FabZ, the bacterial 3-hydroxyacyl-(acyl-carrier-protein) dehydratase, is an enzyme of fatty acid synthesis. The site considered here combined hydrophobic strands with neighboring helices and loops bearing both nonpolar and charged side chains.

Target sequence: MRFILVDTILELEPGKRITASKVLPASEELFRDHFPGFPVVPGVILTEMMAQAAGRCLDAEEAHPGRAMLGKINSATFREWVKPDQEIRLHATITQNRQSFATAECFAEVEGKQVCSAGLFFVFVPHEQFVVGHQDEILLTYWRTHPERRPKAR

Starting 90-residue minibinder: NSFAFFLFFLFLRLLRRIIDKAGDKGSKDKIEKPLKEFAKFLRKRGVPVTFTVEKFVVDDDDDGDTYEFFIIEIHAGGVTFTAVSVRRRQ

In silico complex, binder last:
């Protein structure tokens, strides 16, 4: 089972930057416990959203021999509550992009206001460590709808 | 679906704590101890749980540093979660 915390890629420069969006519906079970009477998106979920956006940006660069996985949170700042059903715009800029690791500076917006930011450290894990059939439907959908934007191999 | 996403949320909270506690001095034991506590918690709720932690070491030719990676895999309630914890060796 795979938990997708990105709905749509809006803009993508592989290995460099990405803009994406996500909505968490109020029906999600986590909101019953976080918090009763005050449903808000947990900070760890917001961080994972930003990480999935940045990870897709890195994975879109076909030269890497592995999948980008979040290895460390260098920093995270949460400024505004994010509520269910709000559209979350996710922004990630890749600041270092090396053979074994990458770093990204990320932030999220709601209604044009920055609600959180994070500095994230990614490692590239060889594809052999994952179950066969891991396809990124979000990324594949972006290329299918914007074929002119897909980089040419080499 | 909904319960599996709630387990995913709990796992993310655990992962954050593991990353914070491991820091630059992370060891396999510092990762496994919180995972055992999480597994014990889930087993009390009737959720079958297993996990693995594997260490990898890589040298980054560009900066001359050595990185240790711990790949964490948790199988809980028919769902698999994978995460990485990293530290920079001098």
């Amino acid at each position: 089972m795979r938990f997708i915390l990105v709905d749509t890629i809006l803009e993508l420069e592989p290995g460099k930057r990405i803009t994406a969006s996500k909505v968490l519906p109020a029906s999600e079970e986590l909101f019953r416990d976080h918090f009763p009477g005050f449903p808000v998106v947990p900070g760890v979920i917001l961080t994972e959203m930003m990480a999935q956006a940045a990870g897709r940006c890195l994975d879109a660069e076909e030269a890497h021999p592995g999948r980008a996985m979040l290895g460390k949170i260098n920093s995270a700042t949460f400024r505004e509550w994010v509520k269910p059903d709000q559209e979350i715009r996710l922004h990630a800029t890749i600041t270092q992009n090396r053979q074994s690791f990458a770093t990204a500076e990320c932030f999220a917006e709601v209604e044009g206001k920055q609600v959180c930011s994070a500095g994230l450290f990614f490692v590239f894990v060889p594809h052999e460590q994952f179950v066969v059939g891991h396809q990124d439907e979000i990324l594949l959908t972006y290329w299918r709808t914007h074929p002119e934007r897909r980089p040419k191999a080499r | 679906n909904s319960f599996a996403f709630f387990l995913f949320f709990l796992f993310l909270r655990l992962l954050r704590r593991i990353i914070d506690k491991a820091g630059d001095k992370g060891s396999k034991d510092k990762i496994e101890k919180p995972l055992k506590e999480f597994a014990k918690f889930l087993r009390k709720r009737g959720v079958p749980v297993t996990f693995t932690v594997e260490k990898f070491v890589v040298d980054d030719d560009d900066d001359g540093d050595t990185y240790e990676f711990f790949i964490i895999e948790i199988h809980a309630g028919g769902v698999t979660f994978t995460a990485v914890s990293v530290r920079r060796r001098q």

All structures were predicted, and every outcome rests on a computed assessment of the interface rather than a measurement.

Initially, the binder's first helix lay against FabZ Phe3, Leu30, Val44 and Glu48, while its strands covered FabZ Met69, Gly71, Phe101, Phe121 and Val123. Each mutant was compared with the parent sequence, meaning the best design up to that point. Residues below belong to the binder unless assigned to FabZ or the target.

## Mutant 1

Tyr67→Pro + Val79→Ala + Ser85→Phe came out far behind in the prediction, with no reliable binding arrangement. Tyr67 had rested on target Phe101 and Phe121, and Val79 on target Met1 and Phe3. Proline may have disrupted the second strand, although its effect was not isolated.

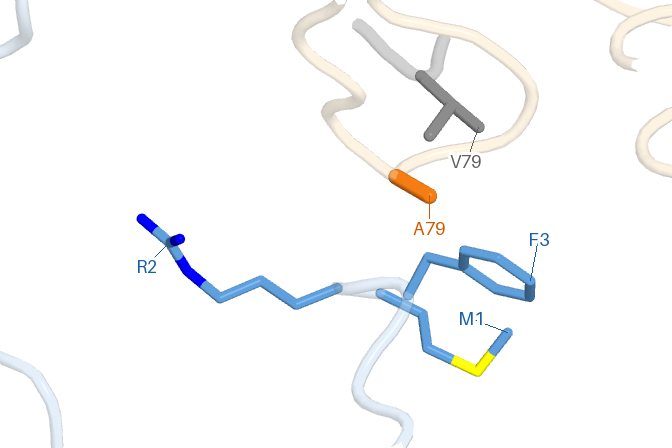
Val79→Ala is shown near target Met1, Arg2 and Phe3, with the old side chain gray, the new one orange and target residues blue. Dashes in these pictures mark polar contacts in a single prediction; the text follows the consensus of the predictions, so the two can differ.

## Mutant 2

Predicted affinity was higher with Phe6→Tyr + Val58→Ile, and both changes were kept. Phe6 had lain against target Leu30 and Asp33; tyrosine, with its added hydroxyl, hydrogen-bonded to that aspartate. The larger Ile58 settled against target Ser100, which valine had only grazed. Either could have helped.

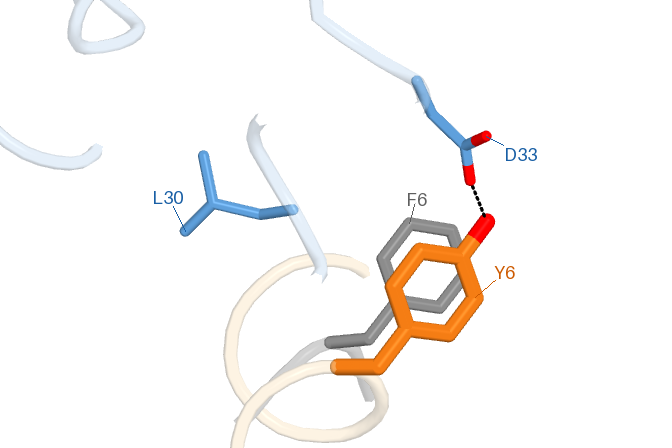
Phe6→Tyr is shown beside target Leu30 and Asp33.

## Mutant 3

Phe8→Asn + Ala83→Arg + Val84→Ile gave much lower predicted affinity, and the binder could not be placed confidently. Phe8 had contacted target Phe3, Leu5 and Glu48, and Val84 target Met69, Gly71 and Val123. Lost aromatic packing or a crowded strand might have been responsible.

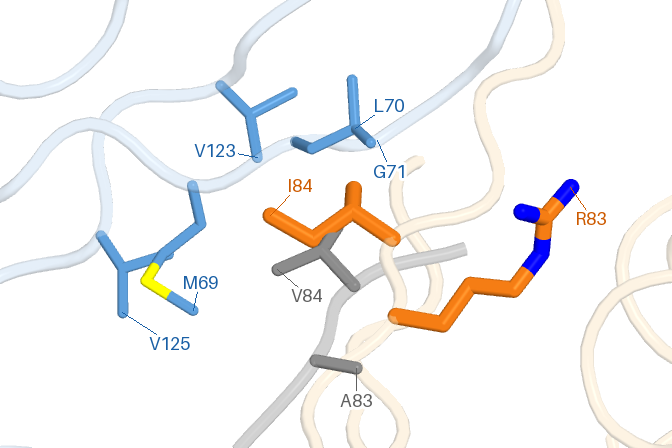
Val84→Ile and Ala83→Arg are overlaid on the earlier pose near target Met69, Gly71 and Val123.

## Mutant 4

The prediction put Ser27→Ala + Thr82→Ile far behind. Ser27 had made no lasting target contact, while Thr82 had leaned on target Met69. The mutant's placement was uncertain, and the contacts did not explain the loss.

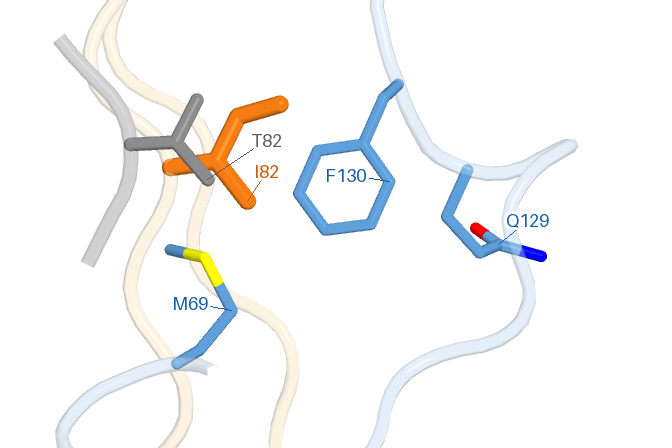
Thr82→Ile appears with target Met69, Gln129 and Phe130.

## Mutant 5

With Arg13→Glu + Val84→Leu, predicted affinity fell sharply, and no dependable complex emerged. Arg13 had touched target Val44, so glutamate may have brought negative charge too near target Glu48. Leucine might also have fitted poorly where valine met target Met69, Gly71 and Val123.

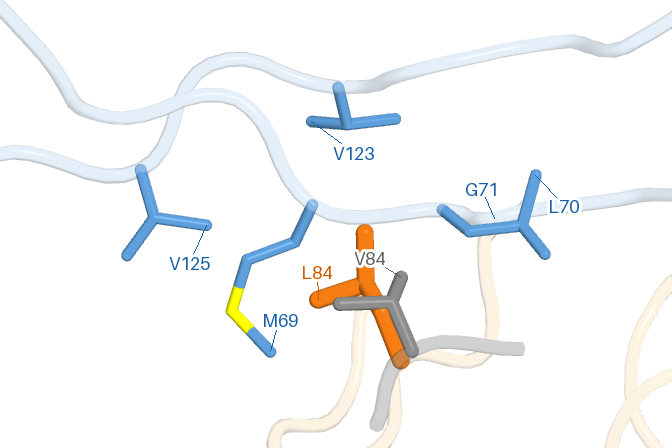
Val84→Leu appears with target Met69, Gly71 and Val123.

## Mutant 6

Asn1→Gln + Tyr6→Asp came out behind in the prediction, without a trustworthy pose. Asn1 had lacked a steady partner, but Tyr6 had hydrogen-bonded to target Asp33. Aspartate removed the ring and could have repelled that carboxylate.

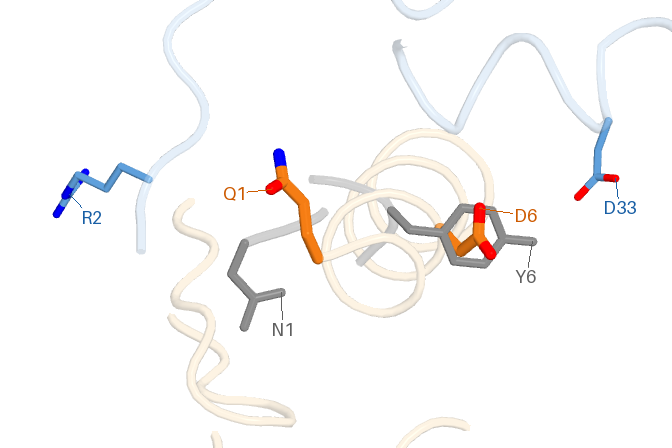
Tyr6→Asp and Asn1→Gln are drawn with target Arg2 and Asp33.

## Mutant 7

Arg16→Met + Glu73→Lys + Thr82→Ile came out ahead in the prediction and became the parent sequence. Flexible, nonpolar Met16 retained arginine's contacts with target Val44 and Ile73 and added target Thr47, Glu48 and Leu70. Lys73 gained a hydrogen bond to target Gln129, Ile82 met target Phe130, and Ile19 reached target Leu70, Gly71 and Ile73.

These gains apparently outweighed losses that included the Tyr6 hydrogen bond. Thr82→Ile had also appeared in mutant 4, showing why a change cannot be judged from one combination.

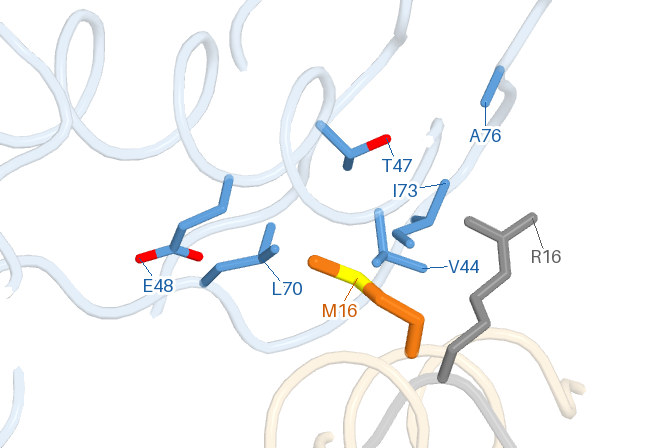
Arg16→Met is shown among target Val44, Thr47, Glu48, Leu70 and Ile73.

## Mutant 8

Predicted affinity was lower for Phe3→Ile + Leu12→Arg. Leu12 had contacted target Val44 and Glu48; arginine left the valine but formed a salt bridge with the glutamate. Tyr6 regained its hydrogen bond, Met16 lost target Leu70, and position 3 had no steady contact before or after. These mixed effects gave no clear explanation.

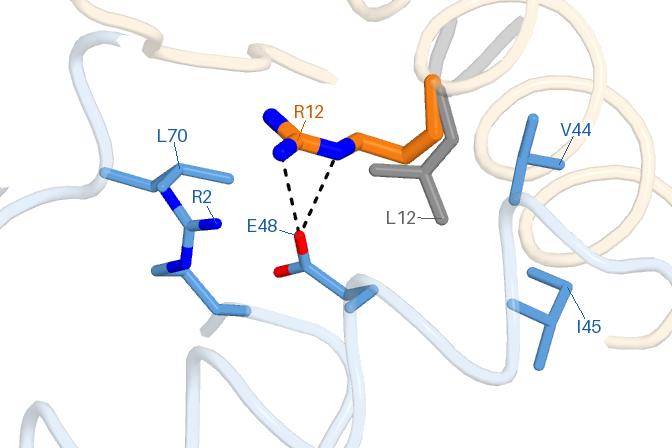
Leu12→Arg is shown near target Val44, Ile45 and Glu48.

## Mutant 9

Phe9→Leu + Val79→Glu raised predicted affinity, and the pair was carried forward. Phe9 had covered target Pro42, Val44 and Ile45, whereas leucine kept only the last. Glu79 gave up valine's faint contact with target Phe3. Glutamate may have suited an exposed position, but the contacts alone did not account for the gain.

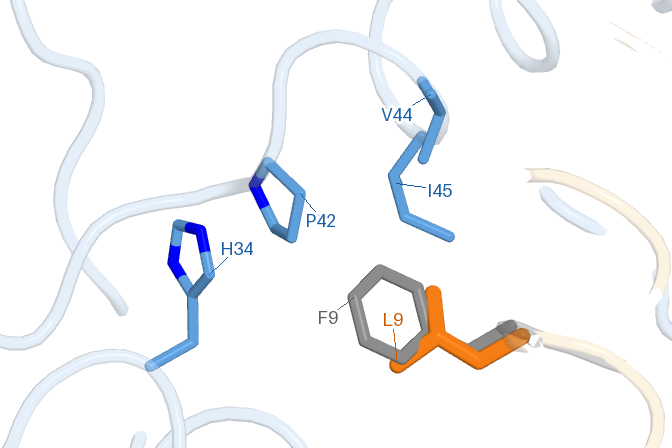
Phe9→Leu appears with target His34, Pro42, Val44 and Ile45.

## Mutant 10

Ala4→Leu + Phe8→Leu + Glu79→Asn fell behind in the prediction. Ala4 and Phe8 had both touched target Phe3, and Phe8 also target Leu5. The binder shifted, and neither leucine found a steady partner, suggesting that shape mattered as well as hydrophobicity.

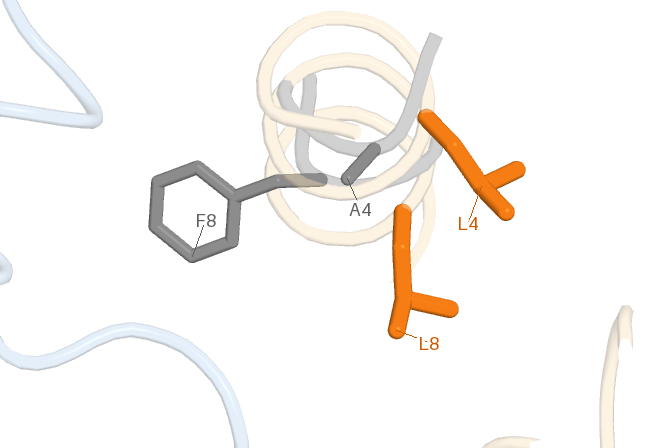
Phe8→Leu and Ala4→Leu are shown with the old binder overlaid on the new pose.

## Mutant 11

Predicted affinity was far lower with Phe8→Val + Met16→Leu + Ile19→Arg. The binder moved and all three positions disengaged, losing their packing and the backbone hydrogen bond from Ile19 to target Ile73. New hydrogen bonds from Asn1 and Ser2 to the target's Glu28–Glu29 segment evidently did not compensate.

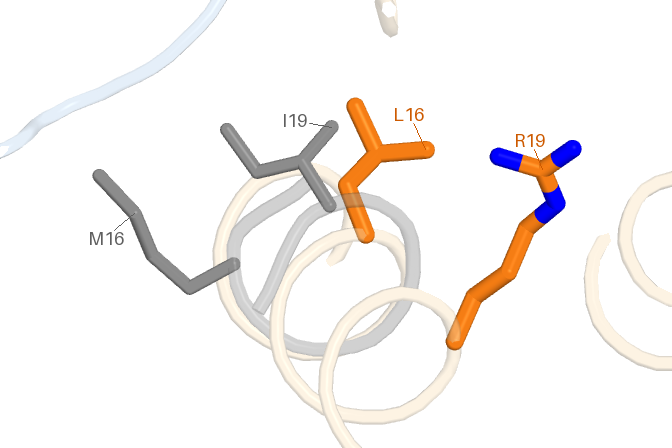
Ile19→Arg and Met16→Leu are shown with the old binder overlaid on the new pose.

## Mutant 12

Asn1→Ser + Asp62→Glu came out about level in the prediction, leaving the parent sequence in place. Position 1 remained unengaged. Asp62 had formed a salt bridge with target Arg98, which glutamate only brushed, so that particular bridge appeared dispensable.

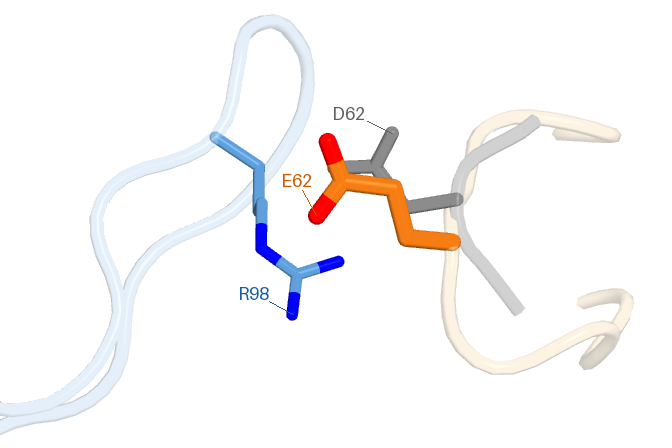
Asp62→Glu is drawn beside target Arg98.

## Mutant 13

Phe5→Tyr + Thr80→Pro finished far behind in the prediction. Tyr5 preserved contacts with target Phe3 and Leu30 and added target Glu29, although Phe8 lost target Leu5. Neither residue at position 80 made steady contact, but proline, lacking a backbone amide hydrogen, may have disturbed the third strand.

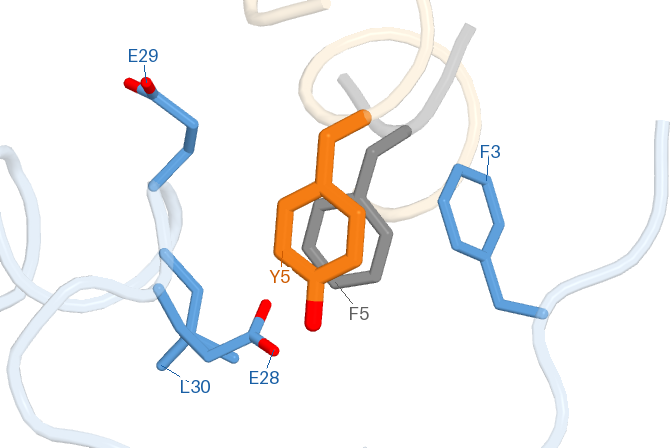
Phe5→Tyr appears with target Phe3, Glu28, Glu29 and Leu30.

## Mutant 14

For Phe5→Met + Leu12→Trp + Ile19→Leu, predicted affinity was much lower. Met5 kept target Phe3 but lost target Leu30. Bulky Trp12 left target Val44 and scarcely reached target Glu48, and Leu19 lost isoleucine's hold on the target strand. Poorer fit along the helix was a plausible cause.

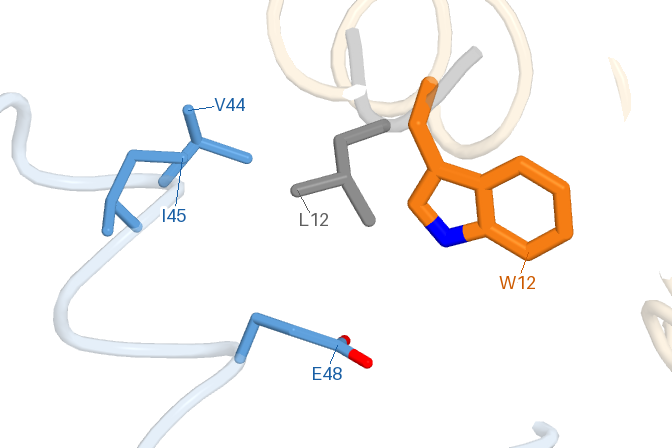
Leu12→Trp is shown near target Val44, Ile45 and Glu48.

## Mutant 15

The prediction placed Phe8→Tyr + Val86→Ser behind the parent sequence. Tyr8 retained target Phe3 but lost target Leu5. Ser86 added a hydrogen bond to the backbone of target Gly71, yet surrendered packing against target Gly71, Lys72 and Val123. The polar gain seemingly did not repay the lost packing.

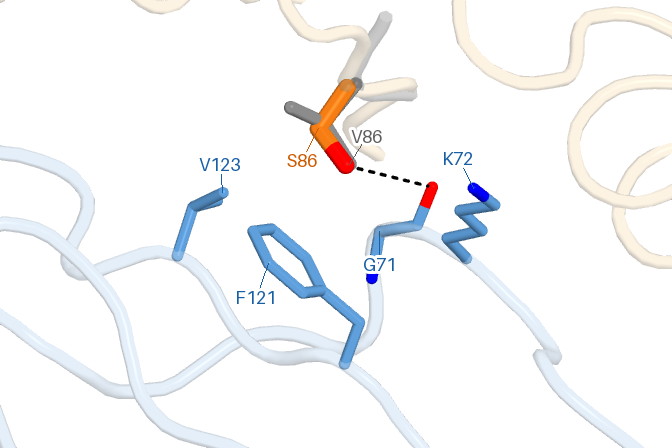
Val86→Ser is drawn with target Gly71, Lys72, Phe121 and Val123.

## Mutant 16

Leu12→Arg + Asp59→Thr + Ser85→Ala came out far ahead in the prediction and became the parent sequence. Arg12 exchanged leucine's packing for a salt bridge to target Glu48. The binder shifted: Asn1 reached target Glu29 and Ser2 hydrogen-bonded to target Glu28, while Phe8 left target Phe3 and Leu5.

Position 59 still lacked steady contact, and position 85 still only grazed target Gly71. Because mutant 8 had made the same salt bridge, any benefit from arginine probably depended on the surrounding sequence and pose.

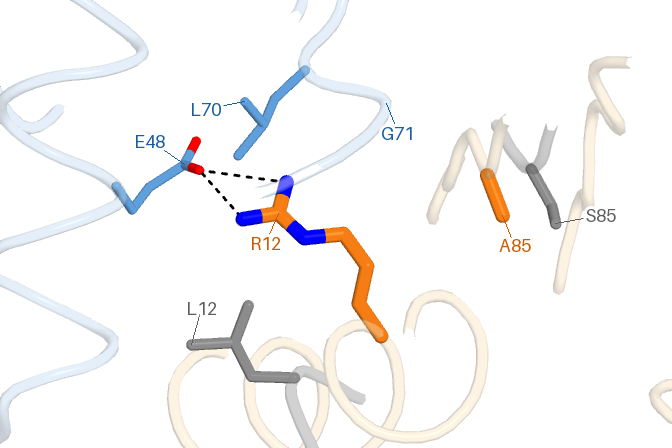
Leu12→Arg and Ser85→Ala appear near target Glu48, Leu70 and Gly71, with the old binder overlaid on the new pose.

## Mutant 17

Asn1→Phe + Thr80→Met + Ala85→Gln greatly lowered predicted affinity. Phe1 found new partners, including target Leu5, Leu30 and Ile45, but Ser2 lost target Phe3 and Glu28. Met80 also lacked the backbone hydrogen bond that threonine had made with target Met1, while position 85 stayed marginal. The added hydrophobic contact may have come at the cost of more useful hydrogen bonds.

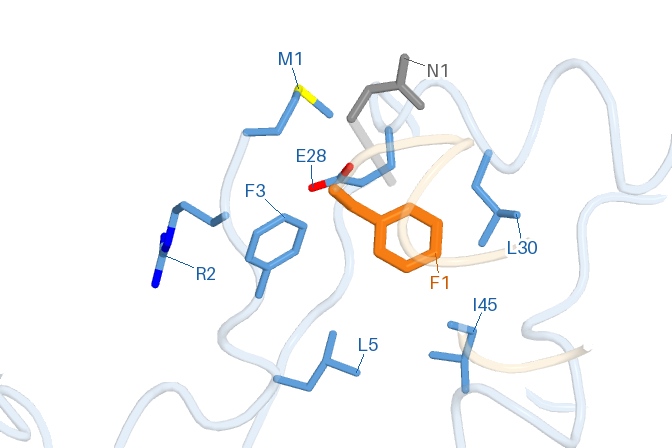
Asn1→Phe is shown among target Arg2, Leu5, Glu28, Leu30 and Ile45.

## Mutant 18

Phe5→Leu + Arg12→Phe came out far behind in the prediction. Leu5 kept target Phe3 but traded target Glu48 for target Leu30. Phe12 lay against target Val44 and Glu48 without the salt bridge, and Asn1 and Ser2 lost contacts. The result was consistent with a useful charge pair but did not isolate it.

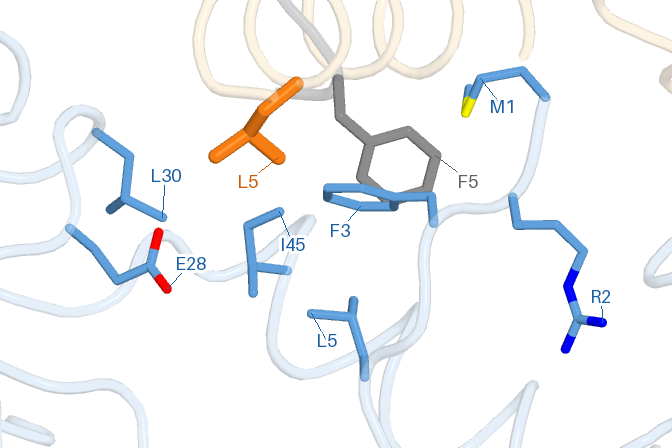
Phe5→Leu appears with target Phe3, Leu5, Leu30 and Ile45.

## The resulting design

Mutant 16 was the best overall, with far higher predicted affinity than the starting design and a confidently modelled interface. It combined the changes from mutants 2, 7, 9 and 16.

Final sequence: NSFAFYLFLLFRRLLMRIIDKAGDKGSKDKIEKPLKEFAKFLRKRGVPVTFTVEKFVITDDDDGDTYEFFIIKIHAGGETFIAVAVRRRQ

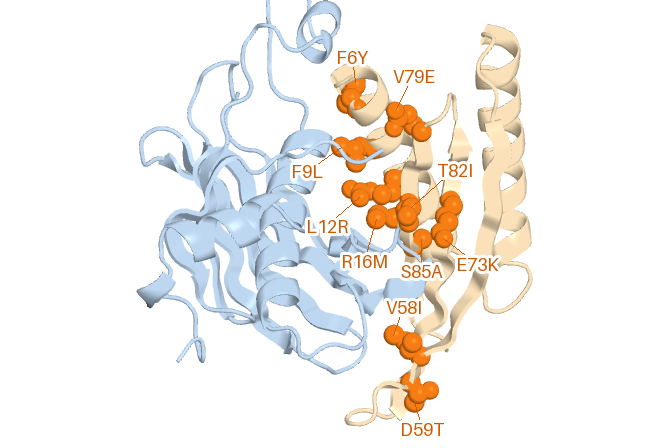
The whole complex shows the target in pale blue, the binder in pale orange and side chains differing from the start as orange spheres.

The predictions favored a binder that engaged FabZ with both helix and sheet. On the helix, this meant small, polar Ser2 at target Glu28, aromatic Phe5 and Tyr6 against target Phe3 and Leu30 respectively, and aliphatic Leu9 on target Val44 and Ile45. Positively charged Arg12 paired with target Glu48 in the final pose, and flexible Met16 covered target Leu70, Gly71 and Ile73.

On the sheet, the favored design placed aromatic Tyr67 on target Phe101 and Phe121, and β-branched Ile82, Val84 and Val86 across target Met69, Gly71, Val123 and Phe130. Thr80 and Val86 supplied backbone hydrogen bonds, Lys73 bonded to target Gln129, and Asp60, Asp62 and Asp63 met target Arg98.

The predictions disfavored combinations that put proline in the strands, acids at positions 6 or 13, large aromatics at 1 or 12, bigger residues at 84 or serine at 86. Every mutant replacing Phe5 or Phe8 also fell behind, although Phe8 had left the interface by the final pose. Since no change was tested alone, these preferences applied to the combinations and poses in which they arose.